Substitutions in a minibinder against a DUF433 domain-containing protein

The binder covers a surface of the DUF433 domain-containing protein on which aromatic side chains lie among charged ones, spread over helices and their neighbouring loops. The starting design, a 92-residue minibinder, meets this surface mainly with a loop and its third and fourth helices. All structures and binding effects here are computed, not measured, and may be mistaken.

Target sequence: MPTTVAKYRYITKDTMIHGGEPVIIGTRFPVRSVVFYTVKEGMLPEELVKEFPQLTLAAIYEALSYYYDHRDEIDSLLAVGKFTVL

Starting binder sequence: SSIAAQVAPILSVLKSEKQREKFLNQLKKAVENNPEGIELSRKELKELLKQQGIEIKDEEIVRKIWRALVWDGLDKKILQEILDEFERAVNQ

Each variant is made from, and compared with, the best design so far, called the incumbent. Substitutions always refer to the binder.

The variant p.Glu39Asn/p.Trp66Val/p.Lys76Trp scores below the starting design, and its position on the target is uncertain. In the incumbent, Glu39 forms a salt bridge with target Arg32, Trp66 rests against target Tyr37, Met43, Glu51 and Phe52, and Lys76 makes no lasting contact. Valine is probably too small to cover that largely hydrophobic patch, although its effect is not isolated.

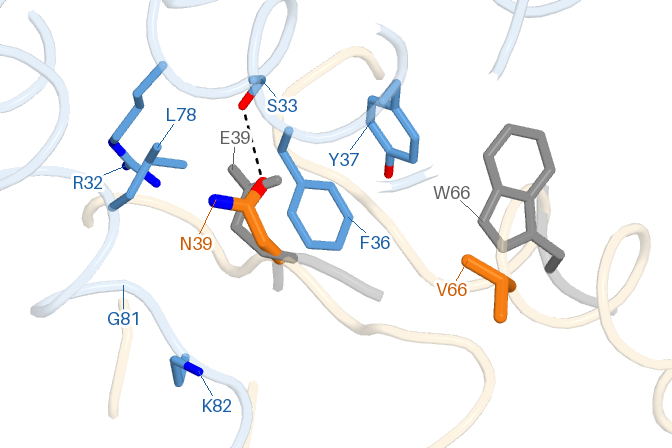
Binder p.Glu39Asn/p.Trp66Val near target Arg32, Ser33, Phe36 and Tyr37, with old side chains gray, new ones orange and target residues blue. Only one of the repeated predictions is pictured each time, with dashes for its possible hydrogen bonds; the discussion ignores those that don't recur across predictions.

Predicted binding is weaker with p.Leu27Pro/p.Arg67Gln/p.Leu74Gly, and no reliable complex emerges. Of the original residues, only Arg67 engages the target steadily, through a hydrogen bond to the backbone of Glu51. Losing that bond may matter, but proline could also disrupt the binder's second helix.

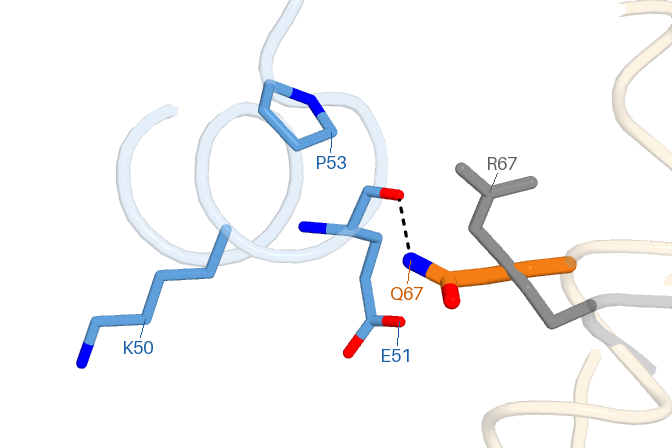
Binder p.Arg67Gln beside target Lys50, Glu51 and Pro53.

The pair p.Arg42Val/p.Trp66Lys is inferior by the score and cannot be placed with confidence. It removes both the arginine that pairs with target Glu51 and the ring that lies against target Tyr37 and Phe52. A flexible, charged lysine is plausibly a poor replacement for a broad aromatic face.

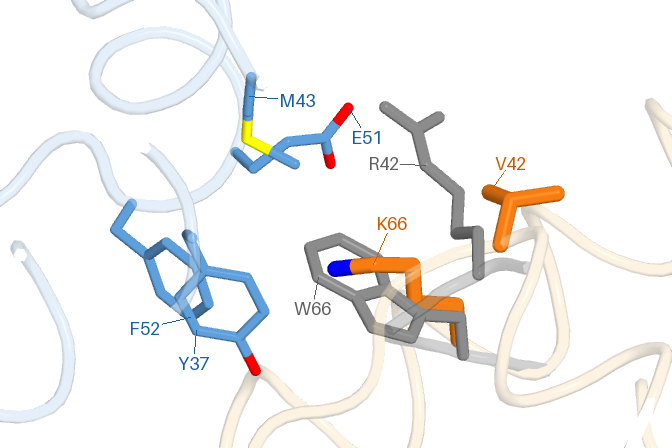
Binder p.Arg42Val/p.Trp66Lys laid onto the incumbent's pose, with target Tyr37, Met43, Glu51 and Phe52.

With p.Arg67Asn/p.Asp72Glu/p.Leu74Ile, the design scores below the incumbent, and its binding mode is unresolved. Beforehand, binder Asp72 only grazes target Gln54, and binder Leu74 has no regular partner. Asparagine at 67 may be too short to reach the backbone of target Glu51, though the other substitutions could contribute.

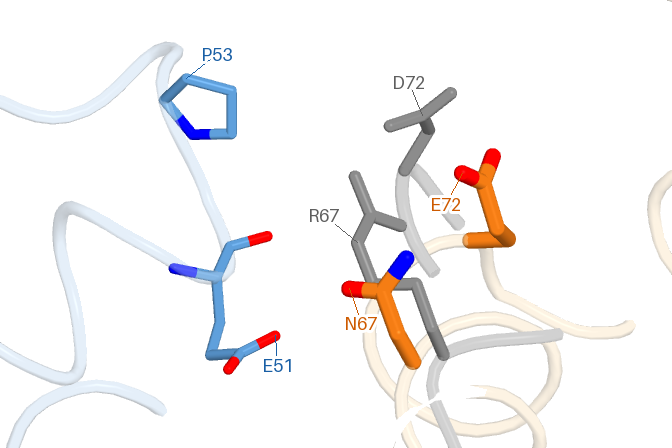
Binder p.Arg67Asn/p.Asp72Glu laid onto the incumbent's pose, with target Glu51 and Pro53.

The combination p.Glu44Gln/p.Arg67Met/p.Asp75Tyr weakens predicted binding and leaves the new contacts unknown. Binder Glu44 sits near the like charge of target Glu41 but also pairs with target Lys82, so neutralising it would remove an attraction along with a repulsion. Binder Asp75 has no stable contact to lose. The methionine side chain at 67 cannot donate arginine's hydrogen bond, another possible cost.

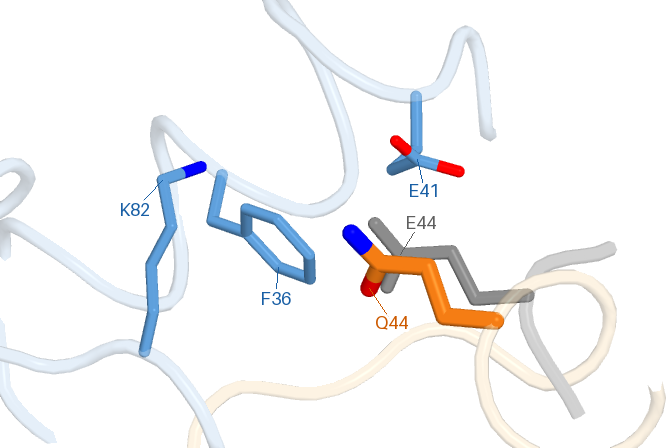
Binder p.Glu44Gln among target Phe36, Glu41 and Lys82.

For p.Glu39Asp/p.Asp75Glu, the score is essentially unchanged. Binder Asp39 keeps the salt bridge to target Arg32, the hydrogen bond to Ser33 and the packing against Ser33 and Phe36, while binder position 75 remains unengaged. A shorter acid thus appears tolerated at 39, but the starting design stays the incumbent.

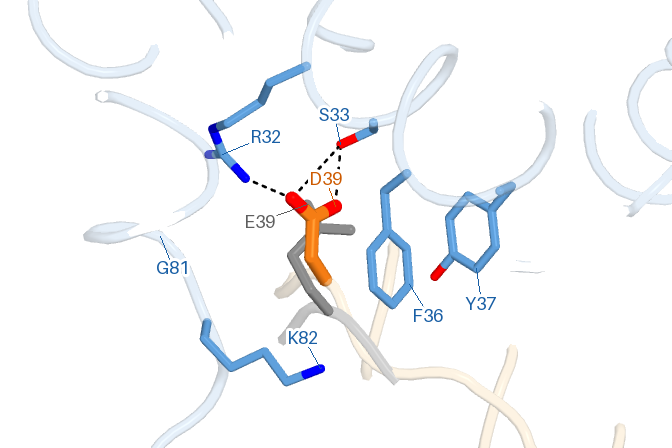
Binder p.Glu39Asp facing target Arg32, Ser33 and Phe36.

By the score, p.Leu40Glu/p.Arg42Gln is inferior, and it has no dependable placement. In the incumbent, Leu40 makes a backbone hydrogen bond with target Tyr37, and Arg42 pairs with target Glu51. Adding an acid while removing a base may be unfavourable close to target Glu41 and Glu51.

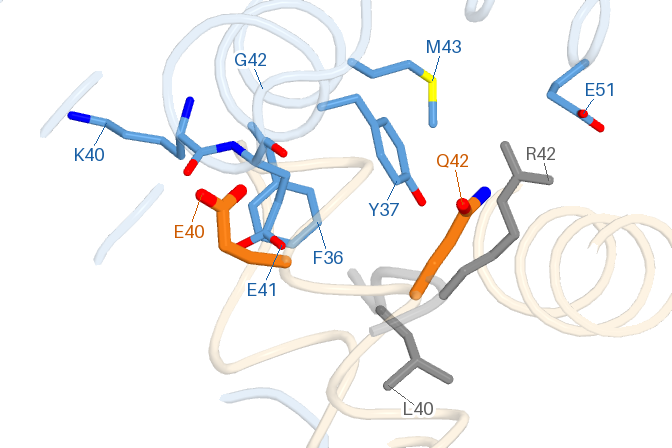
Binder p.Leu40Glu/p.Arg42Gln laid onto the incumbent's pose, with target Tyr37, Glu41 and Glu51.

The variant p.Gln26Leu/p.Ser41Phe scores below the incumbent, with an uncertain orientation. Binder Gln26 only brushes target Val85, whereas binder Ser41 lies against target Phe36 and Glu41 and hydrogen-bonds to the latter. Phenylalanine lacks the hydroxyl and may crowd this site.

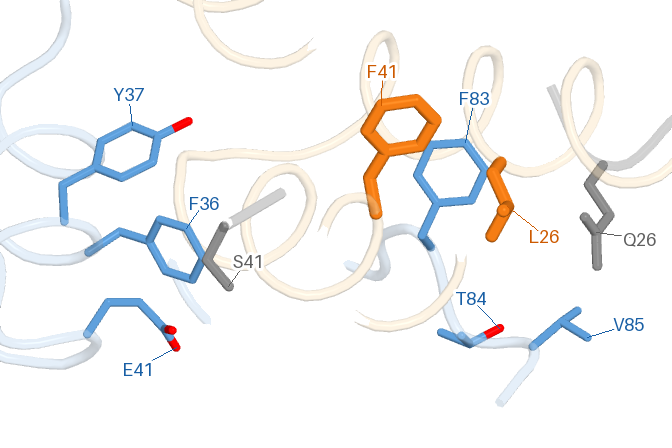
Binder p.Gln26Leu/p.Ser41Phe laid onto the incumbent's pose, with target Phe36, Glu41 and Val85.

With p.Asn34Ser/p.Gly37Arg/p.Val70Met, predicted binding is far stronger, and this variant becomes the incumbent. Where binder Gly37 had no persistent contact, Arg37 forms a salt bridge with target Glu21 and lies along target Arg32 and Leu77. Its long side chain offers both packing surface and a terminal charge, which may outweigh the repulsion from target Arg32. Binder Met70 contacts target Phe52 as valine did, and position 34 remains peripheral.

The binder also shifts on the target. Its Pro35 now meets target Val80 and Gly81, and its Ile38 gains a backbone hydrogen bond with target Arg32, while its Glu36 lets go of target His18 and Arg28. The new arginine is the most conspicuous change, but the gain belongs to the three substitutions together, and all are carried forward.

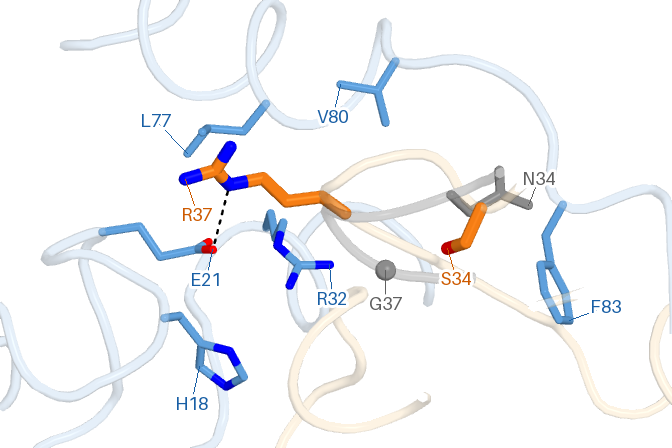
Binder p.Asn34Ser/p.Gly37Arg, with the old binder laid onto the new pose, near target Glu21, Arg32, Leu77 and Phe83.

The pair p.Ala30Glu/p.Arg42Asn scores about level with the new incumbent and is not retained. Binder Glu30 keeps alanine's contact with target Phe83, loses that with Leu86 and hydrogen-bonds to the backbone of target Thr84. Binder Asn42 gives up the salt bridge to target Glu51, while binder Glu44 gains one with target Lys82. Either the gains offset the losses or the Arg42 bridge contributes little here.

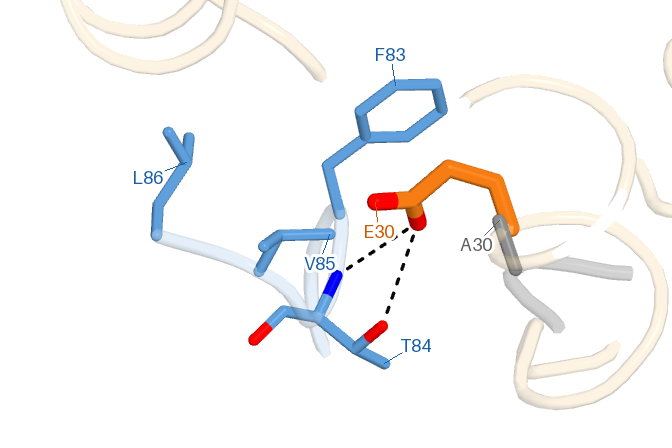
Binder p.Ala30Glu beside target Phe83, Thr84, Val85 and Leu86.

Introducing p.Leu40Lys/p.Ser41Glu makes predicted binding far weaker, with no trustworthy arrangement of the complex. The original residues supply the backbone hydrogen bond with target Tyr37 and packing against target Phe36. Long, charged side chains probably suit this aromatic surface poorly, and the new acid may be repelled by the target's Glu41.

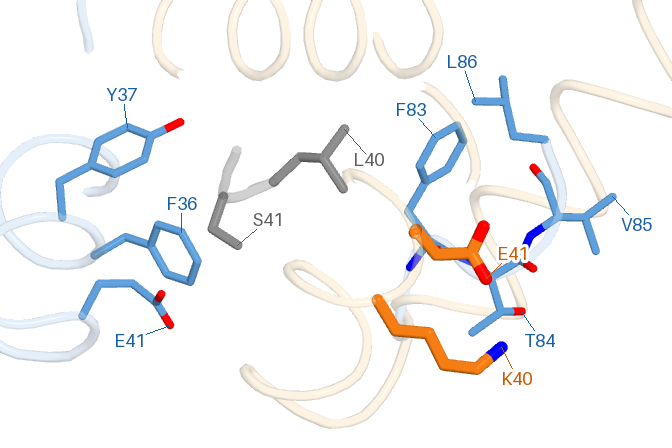
Binder p.Leu40Lys/p.Ser41Glu laid onto the incumbent's pose, with target Phe36, Tyr37, Glu41 and Phe83.

The variant p.Glu39Trp/p.Leu40Met is far inferior by the score. Binder Trp39 still hydrogen-bonds to target Ser33 and reaches Pro30, but loses glutamate's contacts with target Arg32 and Phe36. Binder Met40 preserves the backbone bond with target Tyr37 and touches Phe83. Elsewhere, binder Trp66 loses a hydrogen bond to target Tyr37, and binder Gln52 and Trp71 part from target Leu86 and Phe52, respectively. The bulky ring may disturb the wider fit, although methionine could share responsibility.

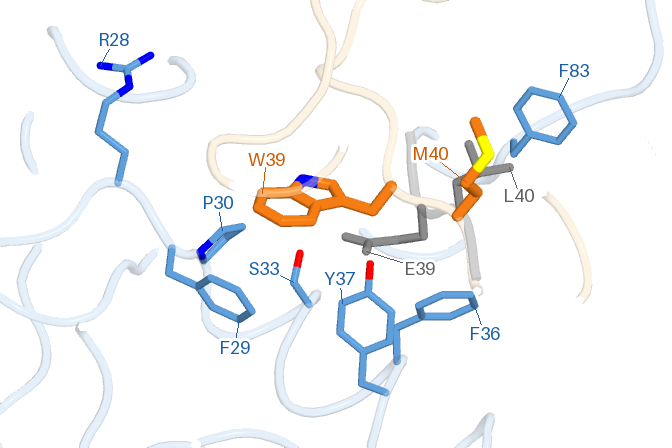
Binder p.Glu39Trp/p.Leu40Met with target Pro30, Ser33, Phe36, Tyr37 and Phe83.

With p.Arg37Glu/p.Leu40Val/p.Ser41His, the design scores far below the incumbent and has no well-defined placement. Reversing the charge at 37 would turn the attraction to target Glu21 into repulsion. The other substitutions alter the loop where it meets target Phe36 and Tyr37, so charge may not be the whole explanation.

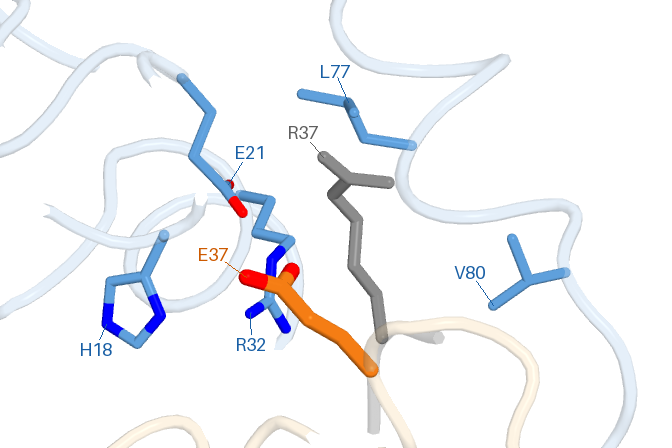
Binder p.Arg37Glu laid onto the incumbent's pose, with target Glu21, Arg32 and Leu77.

For p.Asp72Gln/p.Leu79Tyr, predicted binding is much weaker, and the new geometry is doubtful. In the incumbent, Asp72 makes a backbone hydrogen bond with target His18 and lies against target Arg28, while Leu79 contacts target Phe83. Removing a negative charge beside arginine and enlarging a packed leucine are both plausible costs.

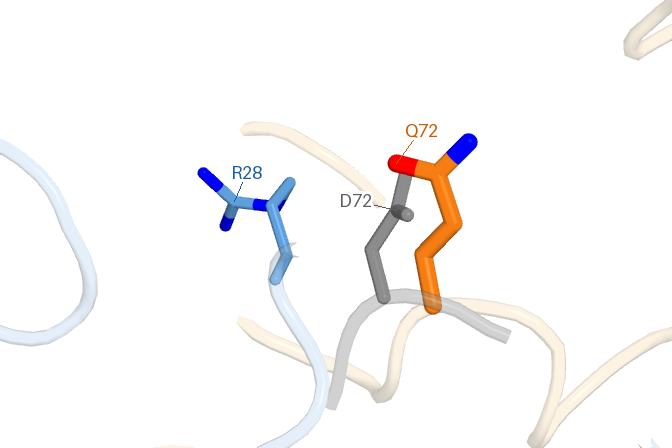
Binder p.Asp72Gln beside target Arg28.

The pair p.Arg67Tyr/p.Asp72Glu scores far below the incumbent. Binder Tyr67 contacts target Phe52 and hydrogen-bonds to Gln54, but arginine's salt bridge and backbone bond to target Glu51 are gone. Binder Glu72 forms a salt bridge with target Arg28, and its backbone bond moves there from target His18. The binder shifts, and its Arg37 leaves target Glu21 and Leu77 for His18 and Pro30. The new contacts apparently do not compensate for those displaced.

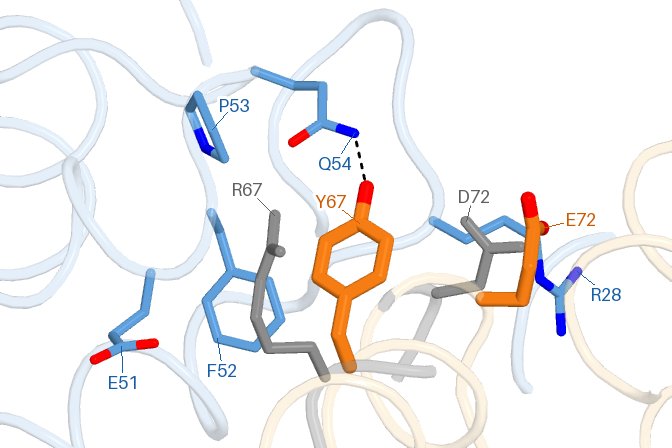
Binder p.Arg67Tyr/p.Asp72Glu with target Arg28, Glu51, Phe52 and Gln54.

The variant p.Glu39Asn/p.Leu45Tyr is superior by the score and becomes the incumbent. Binder Asn39 replaces the salt bridge to target Arg32 with a hydrogen bond, stays against Phe36 and no longer engages Ser33. Binder Tyr45 rests on target Leu86, which leucine scarcely reached. Binder Asp72 gains a salt bridge with target Arg28, while binder Pro35 leaves target Val80 and binder Trp66 loses its hydrogen bond to target Tyr37. Added packing by tyrosine may explain the gain, but neither substitution is tested alone. The result also suggests that the earlier loss involving Asn39 arose from its companion substitutions, although the background differs.

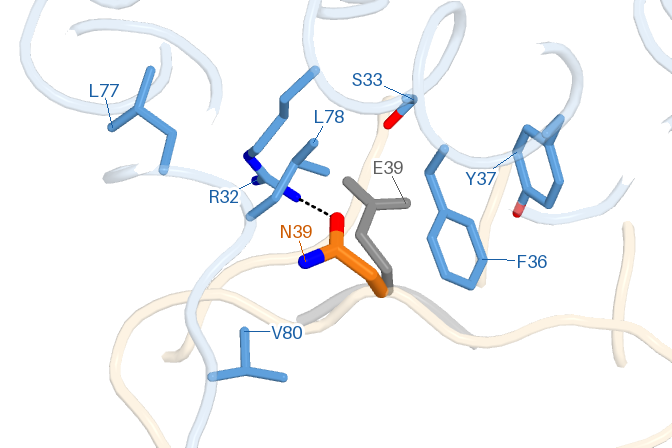
Binder p.Glu39Asn facing target Arg32, Ser33 and Phe36.

The best design overall is therefore p.Asn34Ser/p.Gly37Arg/p.Glu39Asn/p.Leu45Tyr/p.Val70Met. It scores far above the starting design, and its interface is predicted with confidence.

Final binder sequence: SSIAAQVAPILSVLKSEKQREKFLNQLKKAVENSPERINLSRKEYKELLKQQGIEIKDEEIVRKIWRALMWDGLDKKILQEILDEFERAVNQ

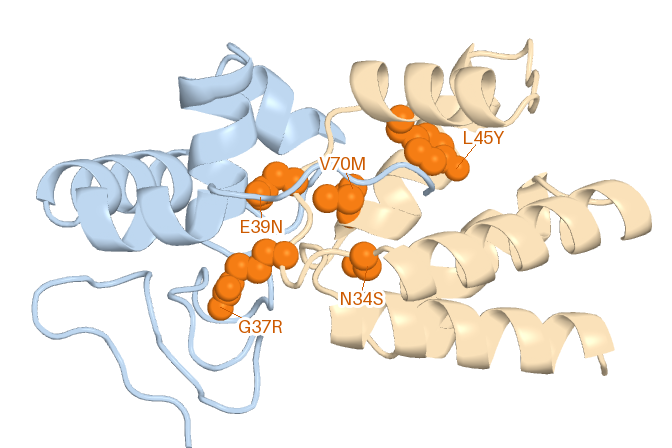
The whole final complex, with the target pale blue, the binder pale orange and side chains that differ from the start as orange spheres.

The predictions favour a binder whose loop at positions 37 to 41 follows the target helix bearing Arg32, Phe36 and Tyr37, held partly by backbone hydrogen bonds. The preferred loop has a long, positive side chain at 37 to reach target Glu21, a modestly sized polar or acidic one at 39, leucine at 40 and a small serine at 41. On the fourth helix, the favoured arrangement sets binder Trp66, Met70 and Trp71 around target Phe52, with binder Arg63 and Arg67 engaging target Glu51. Just beyond, binder Asp72 pairs with target Arg28. At the target's C-terminal end, binder Tyr45 covers Leu86, and binder Ile38, Leu40 and Leu48 cover Phe83.

The predictions disfavour an acid at binder position 37, a bulky ring at 39 or 41, charge at 40 or 41, and the tested replacements of Trp66, Arg67 and Asp72. Because every variant combines substitutions, these preferences remain inferences about the individual positions.